Student: Which residue stands out at this site on the DUF4189 domain-containing protein from Bradyrhizobium sp.?

Tutor: A loop methionine, contacted by both chains of the starting antibody Fv. All the structures and binding outcomes we discuss come from computer prediction, not from measurement.

Student: The target sequence is MKRIFAIAVLALFGSNGAFAKEITVKSWCPMTKASGIGKGATLEVARELAIKKCLANGGLSSCCPKFTRQI

The starting antibody is VH: QVQLVQSGAEVKKPGASVKVSCKASGYTFTDDDMNWVRQAPGQGLEWIGVIVPLLDTTWLDQKFKDRVTITVDKSTSTAYMELSSLRSEDTAVYYCARQDKEHDVFDYWGQGTLVTVSS VL: EIVLTQSPATLSLSPGERATLSCRASESLLFEGIIFLNWFQQKPGQPPKLLIHAASTLASGVPSRFSGSGSGTDFTLTISSLEPEDFAVYFCQQNLIVPFTFGGGTKVEIK

Predicted complex (target, then binder):
């Protein structure tokens, strides 16, 4: 769902010129003190990658998605 | 509806090991974390550890670190807790509890598995 | 690790009375606007049942006679008018940081 929406939005912007800047998101888990950084063309992509990295670094499913911030 | 069904009661001798299973249904097993909690007879609740089923990563209370292994089998949506070098003090009811990712709460619990350690 | 201290250990009351249960944390349970304090009810032979999360939010299906309050380190569970099914043991729990910990419990019993 998010990828389909992001692809549609990216296609509209790509048709009209400038590409979106690379967006960086940090995800972190206070419960285990893990964190991760994700980068992507949209906030949604960057956030999802940050969450996956947070989990891979020892975060929990109950914290990594909850604590995210664009940096 | 979410359901957690645990394996049956066990009687063990000191020094043995026990492996308790927790079969999950009614949700996507890899979406939420699984915790293990025990309760000695007439006592309070003691957290043992948690597993992230998506990645098989675990966090264990330090008092159990050398004796507890928590694992999952994603193909059967089943979590396991194995406790080794059993002592009489390990006699307790062992629970699995789902920690949902939306509210980070232990919202569903298994029925409990009594493990009795006696000579 | 975060220690949760519950008081009293036992609360002897009659149906219809108001119950007030206390839980104190050794460290603040507030993180980024969220309070990581939960309340559970447990009856003999049953697993714990979630009553309240985030200090004051009732879990689905929990009667409105239950309420929670507090922030930081001091928390209260209140049962406005005890029903016969409310006589049980109540535990607070913190889920801010591993190891997750529980209070020692308050037993609410019939006077």
């Amino acid at each position: 769902m998010k990828r389909i929406f992001a692809i549609a939005v990216l296609a509209l912007f790509g048709s009209n010129g400038a590409f979106a800047k690379e967006i960086t998101v940090k995800s972190w888990c206070p419960m285990t003190k893990a964190s991760g950084i994700g980068k992507g063309a949209t906030l949604e992509v960057a956030r999802e990658l940050a969450i996956k990295k947070c989990l891979a670094n020892g975060g929990l499913s109950s914290c990594c998605p909850k604590f995210t911030r664009q940096i | 509806q979410v359901q957690l069904v645990q394996s049956g009661a066990e009687v063990k001798k000191p020094g043995a090991s026990v492996k308790v299973s927790c079969k999950a249904s009614g949700y996507t097993f890899t979406d939420d974390d699984m915790n293990w909690v025990r309760q000695a007879p007439g006592q309070g609740l003691e957290w043992i550890g948690v597993i992230v089923p998506l990645l098989d990563t675990t966090w264990l209370d330090q008092k159990f670190k050398d004796r507890v292994t928590i694992t999952v089998d994603k193909s059967t949506s089943t979590a396991y807790m194995e406790l080794s070098s059993l002592r009489s003090e390990d006699t307790a009811v062992y629970y699995c509890a789902r920690q949902d990712k939306e509210h980070d709460v232990f919202d569903y619990w298994g029925q409990g598995t009594l493990v009795t350690v006696s000579s | 690790e975060i220690v949760l201290t519950q008081s009293p250990a036992t609360l002897s009351l009659s149906p219809g009375e108001r119950a007030t249960l206390s839980c104190r944390a050794s460290e603040s349970l507030l993180f980024e606007g969220i309070i990581f304090l939960n309340w559970f009810q447990q009856k003999p032979g049953q697993p714990p049942k979630l009553l309240i999360h985030a200090a004051s939010t009732l879990a689905s299906g929990v009667p409105s006679r239950f309420s929670g309050s507090g922030s930081g380190t001091d928390f209260t569970l209140t049962i406005s008018s005890l029903e016969p099914e409310d006589f049980a043991v109540y535990f607070c729990q913190q889920n801010l940081i591993v190891p997750f910990t529980f209070g020692g419990g308050t037993k609410v019993e019939i006077k």

With each chain numbered sequentially, how would you rate heavy Val52Leu: helpful, harmful or neutral?

Tutor: Neutral, as predicted. In CDR-H2, valine rests against target Leu60, whereas leucine reaches target Leu55 instead. Heavy Asp31 and Asp33 also gain backbone hydrogen bonds to target Ser61. Trading one hydrophobic partner for another seems to bring no net benefit, and the starting design remains our baseline.

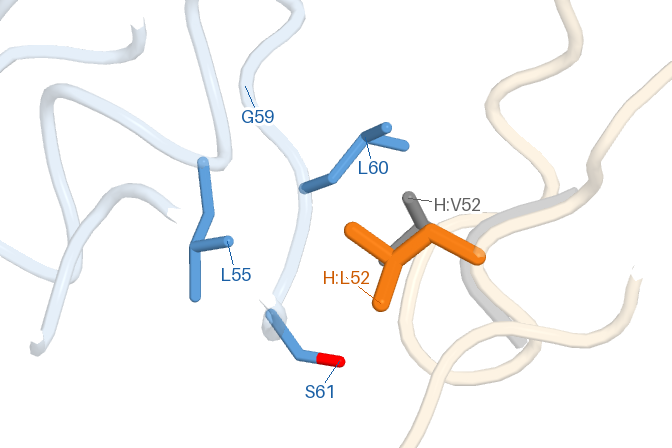
Heavy Val52Leu near target Leu55, Gly59, Leu60 and Ser61, with the old side chain gray, the new one orange and target residues blue. These views use one predicted model apiece and draw its polar contacts as dashes; the text goes by what most predictions agree on, which may be fewer bonds.

Student: How does light Phe100Arg affect the favourability of binding?

Tutor: It is predicted to go down. This CDR-L3 phenylalanine lies against target Met31, the methionine I mentioned. The arginine mutant yields no reliable pose, so its contacts are unknown, but a charge plausibly suits that nonpolar neighbour poorly. Phenylalanine stays.

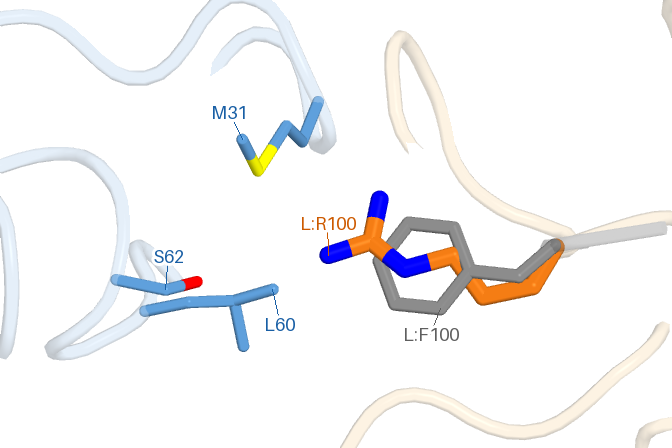
Light Phe100Arg with target Met31, Leu60 and Ser62.

Student: Would a heavy Leu54Asp mutant lose its grip?

Tutor: No, its modelled grip stays about the same. The CDR-H2 leucine only grazes target Leu55, and aspartate finds no consistent partner. Heavy Lys101 also loses contact with target Ser61. Position 54 probably contributes little either way, and the baseline stands.

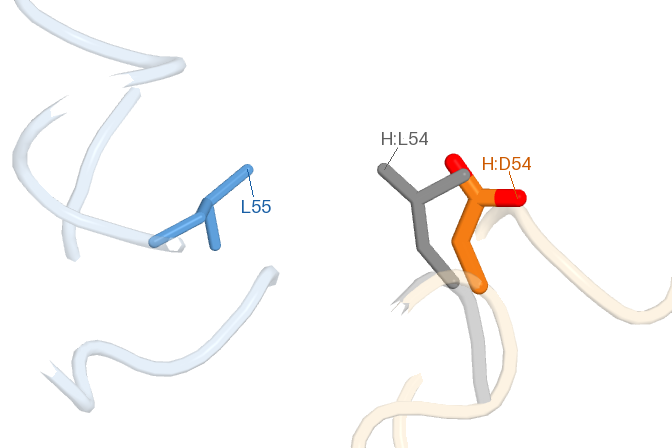
Heavy Leu54Asp beside target Leu55.

Student: Does heavy Asp33Ser help or hurt?

Tutor: It hurts badly in the prediction. This CDR-H1 aspartate sits against target Leu60 and Ser61, hydrogen bonding to the Ser61 side chain and the backbone of Ser61 and Ser62. The mutant cannot be placed with confidence. Serine is shorter and uncharged, and probably cannot reproduce the carboxylate's network, so we keep aspartate.

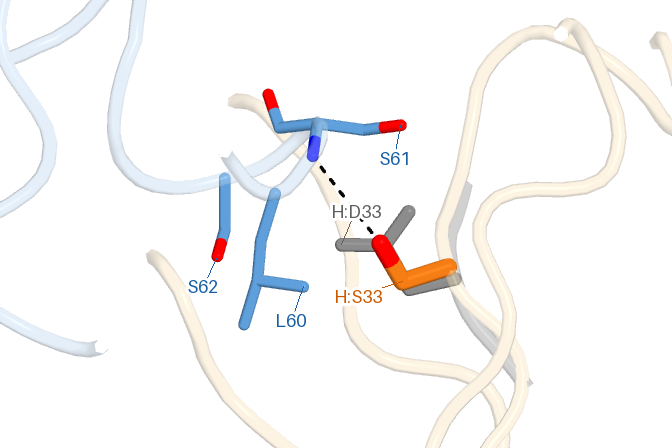
Heavy Asp33Ser at target Leu60, Ser61 and Ser62.

Student: Would light Phe31His bind any differently from the baseline?

Tutor: Yes, it is predicted to bind more strongly. In CDR-L1, phenylalanine nestles against target Trp28, Pro30 and Phe67. Histidine keeps the proline and phenylalanine contacts and forms a hydrogen bond with Trp28. The likely advantage is a ring that both packs and offers a polar nitrogen. This mutant becomes the baseline.

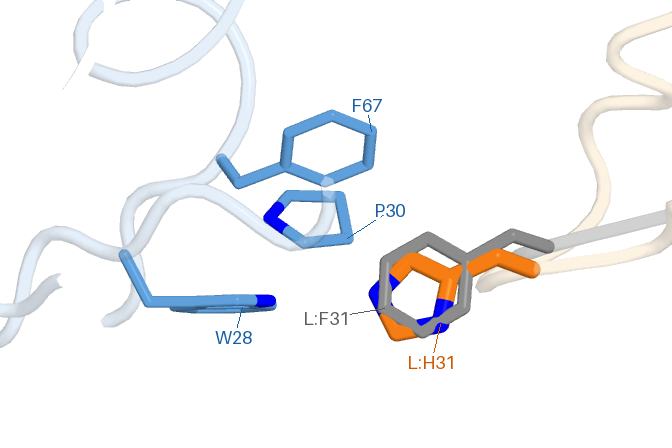
Light Phe31His among target Trp28, Pro30 and Phe67.

Student: How would you rate light Phe100Lys?

Tutor: Very harmful to predicted binding. The ring that touched target Met31 is gone, and no dependable pose emerges. Together with the arginine result, this suggests that a flexible, positively charged chain is a poor substitute here. The baseline is unchanged.

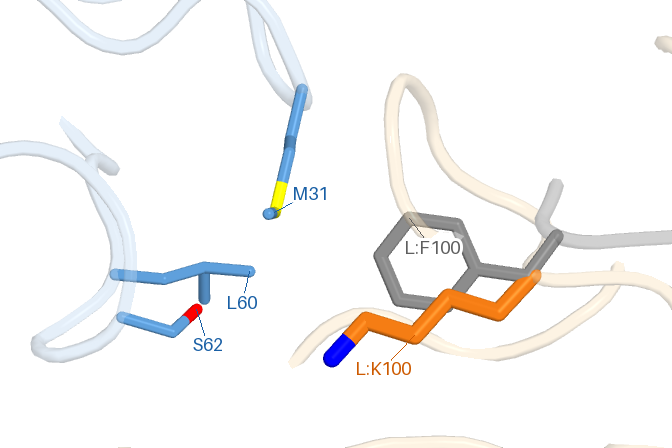
Light Phe100Lys with target Met31, Leu60 and Ser62.

Student: What does light Asn95Arg do to the favourability of binding?

Tutor: The computed favourability falls. Both side chains at this CDR-L3 position merely brush target Met31, but contacts shift elsewhere. Heavy Asp104 loses its salt bridge to target Lys66 while gaining a hydrogen bond to target Ser62, and light His31 loses its bond to target Trp28. The bulky arginine may unsettle neighbouring loops, so asparagine stays.

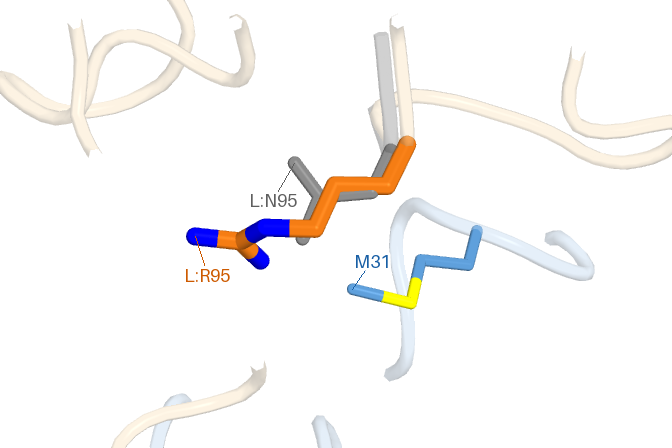
Light Asn95Arg near target Met31.

Student: Would light Val98Ile loosen the antibody's grip?

Tutor: No, the grip is expected to tighten. Both residues make a backbone-to-backbone hydrogen bond from CDR-L3 to target Met31. Valine's contact with target Thr32 drops out in this mutant, while heavy Thr57 gains one with target Gly58. Those small shifts do not clearly explain the gain, but isoleucine joins the baseline.

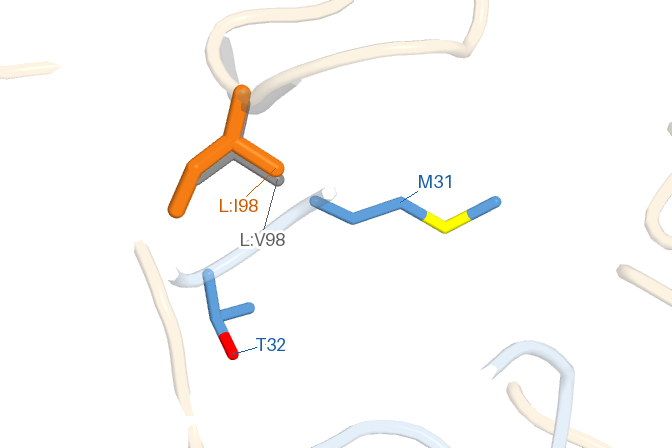
Light Val98Ile beside target Met31 and Thr32.

Student: Does light His31Thr help or hurt?

Tutor: It hurts predicted binding severely. Histidine bonds to target Trp28 and lies against Pro30 and Phe67, while threonine holds none of them steadily. Heavy Val50 also loses target Leu60, and light Ile34 loses target Lys66. Since phenylalanine and histidine both engage this patch, polarity alone seems insufficient without a ring's reach and flat face. We retain histidine.

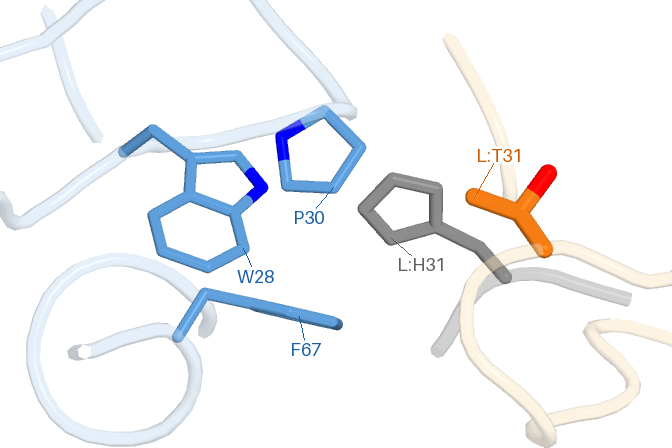
Light His31Thr among target Trp28, Pro30 and Phe67.

Student: Would heavy Asp104Met bind differently from the baseline?

Tutor: Yes, far more strongly, according to the prediction. The CDR-H3 aspartate touches target Met31, Ser62 and Lys66, forming a salt bridge with the lysine. Methionine gives up that bridge, yet touches all three and adds target Cys63 and Phe67. The gain comes despite heavy Val50 losing target Leu60 and light Ile34 losing target Lys66.

Student: Why would giving up a salt bridge pay?

Tutor: A carboxylate must shed water to enter an interface, and a salt bridge does not always repay that cost. These surroundings are substantially nonpolar, so a flexible hydrophobic chain probably fills them better. Methionine is carried forward.

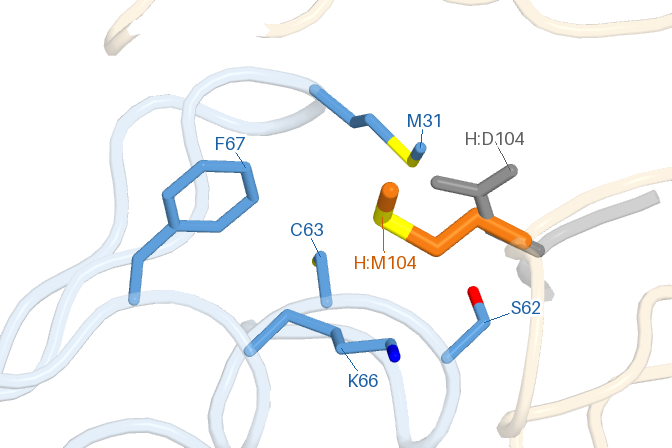
Heavy Asp104Met amid target Met31, Ser62, Cys63, Lys66 and Phe67.

Student: What rating does light Phe100Tyr get?

Tutor: Neutral for modelled binding. Tyrosine lies against target Met31 just as phenylalanine does, although heavy Asp33 loses a hydrogen bond to target Ser61. Set beside arginine and lysine, this suggests the aromatic ring matters and the hydroxyl adds little. Phenylalanine remains.

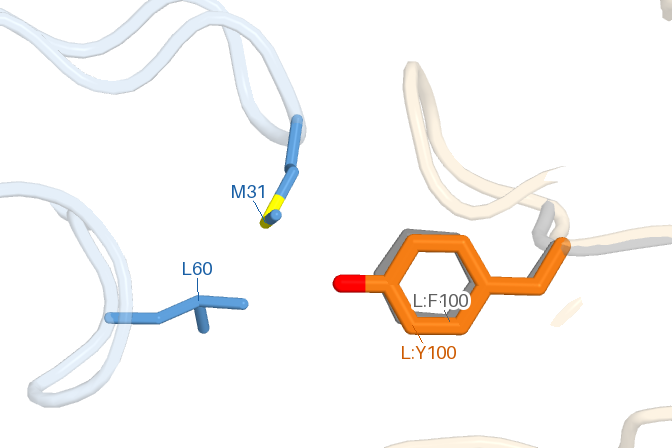
Light Phe100Tyr with target Met31 and Leu60.

Student: On the present baseline, how does heavy Asp33Ser affect the favourability of binding?

Tutor: It drops sharply in the prediction. Aspartate here touches target Leu60 and Ser61 and bonds to both the side chains and backbone of Ser61 and Ser62. Serine keeps only a bond to the Ser61 backbone. Heavy Val50 regains target Leu60, but neither that nor the adopted replacements appear to compensate. Aspartate stays.

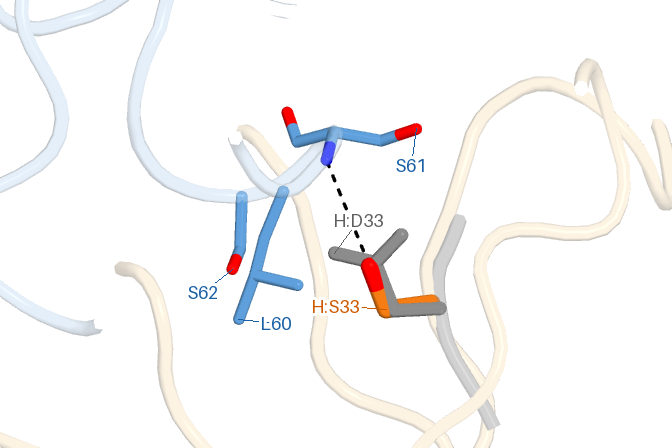
Heavy Asp33Ser at target Leu60, Ser61 and Ser62.

Student: Would a heavy Val52Met mutant lose grip?

Tutor: No, its predicted hold is about the same. Methionine keeps valine's contact with target Leu60 and adds target Leu55 and Ser61, while heavy Val50 regains Leu60. However, heavy Asp33 loses a hydrogen bond to Ser61, and light Phe36 loses target Met31. Gains and losses may cancel, and we keep valine.

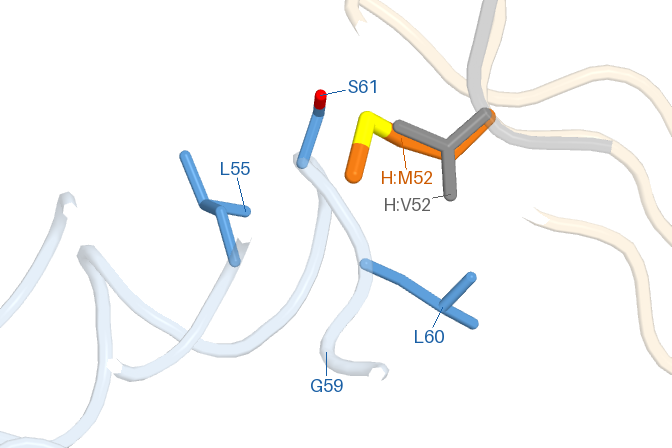
Heavy Val52Met near target Leu55, Gly59, Leu60 and Ser61.

Student: Does heavy Lys101Gln help or hurt?

Tutor: Neither, by the prediction. In the baseline, this CDR-H3 lysine only skims target Ser61, Ser62 and Lys66. Glutamine settles against Ser61, while heavy Asp33 loses a hydrogen bond to that serine. The positive charge seems dispensable, but the replacement brings no clear benefit and is not adopted.

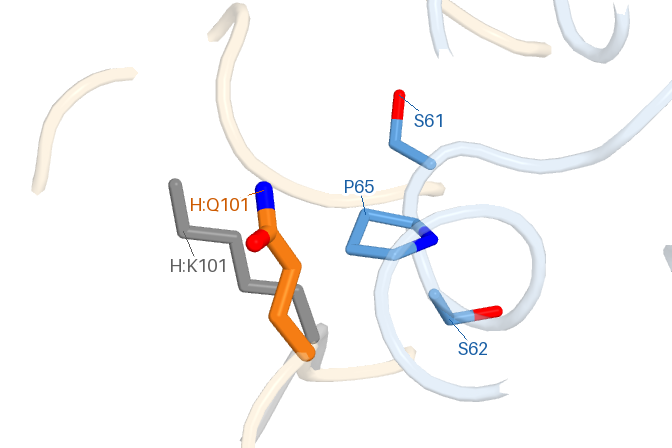
Heavy Lys101Gln near target Ser61, Ser62 and Pro65.

Student: Would light Ile97Met bind any differently?

Tutor: No, modelled binding is essentially unchanged. The CDR-L3 isoleucine leans on target Lys33, whereas methionine makes only glancing contact with target Pro30 and Met31. The lysine contact apparently matters little, and isoleucine stays.

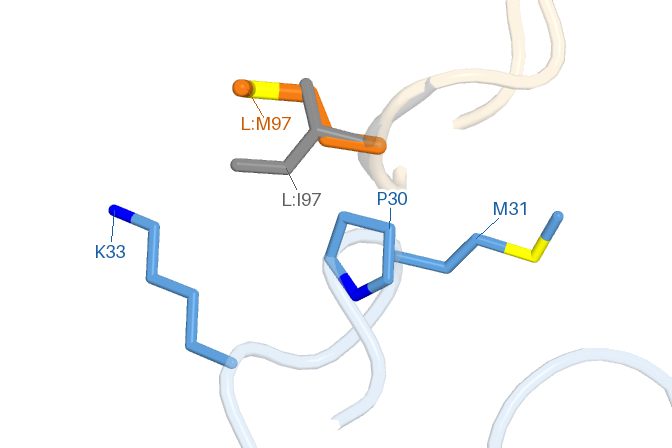
Light Ile97Met near target Pro30, Met31 and Lys33.

Student: Which design comes out best overall?

Tutor: The one combining light Phe31His, light Val98Ile and heavy Asp104Met. It is predicted to bind far better than the starting antibody, with a confidently modelled interface. Its sequence is VH: QVQLVQSGAEVKKPGASVKVSCKASGYTFTDDDMNWVRQAPGQGLEWIGVIVPLLDTTWLDQKFKDRVTITVDKSTSTAYMELSSLRSEDTAVYYCARQDKEHMVFDYWGQGTLVTVSS VL: EIVLTQSPATLSLSPGERATLSCRASESLLHEGIIFLNWFQQKPGQPPKLLIHAASTLASGVPSRFSGSGSGTDFTLTISSLEPEDFAVYFCQQNLIIPFTFGGGTKVEIK

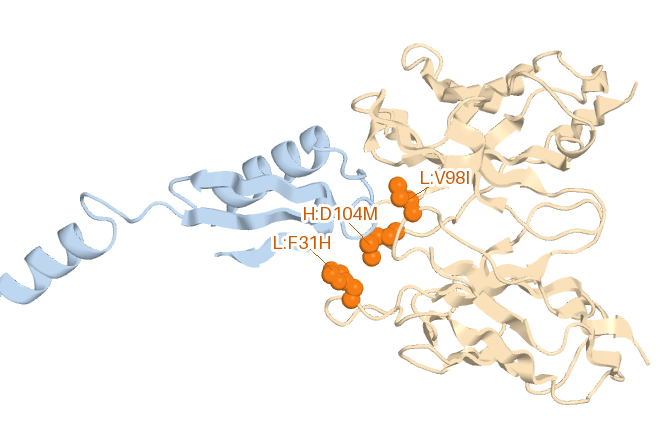
The whole final complex, with the target pale blue, the antibody pale orange and side chains that differ from the start as orange spheres.

Student: So what does this target want from a binder?

Tutor: The predictions favor nonpolar side chains around target Met31. That means an aromatic ring at light 100, phenylalanine or tyrosine, and methionine rather than aspartate at heavy 104, reaching target Cys63 and Phe67 too. Light Phe36 adds packing, and light Leu96 and Ile98 hold the Met31 backbone with hydrogen bonds. Isoleucine is preferred to valine at light 98, for reasons that remain unclear.

At target Trp28, Pro30 and Phe67, they favor a ring at light 31, with histidine the best of those tried. At target Ser61 and Ser62, they favor the carboxylate of heavy Asp33. Heavy Trp59 and Glu102 also hydrogen bond to the target, though neither is varied here.

Heavy 52 accepts valine, leucine or methionine, while heavy 54, heavy 101 and light 97 each tolerate the replacement tried. The predictions argue against positive charge at light 100, arginine at light 95, and shrinking heavy 33 to serine or light 31 to threonine.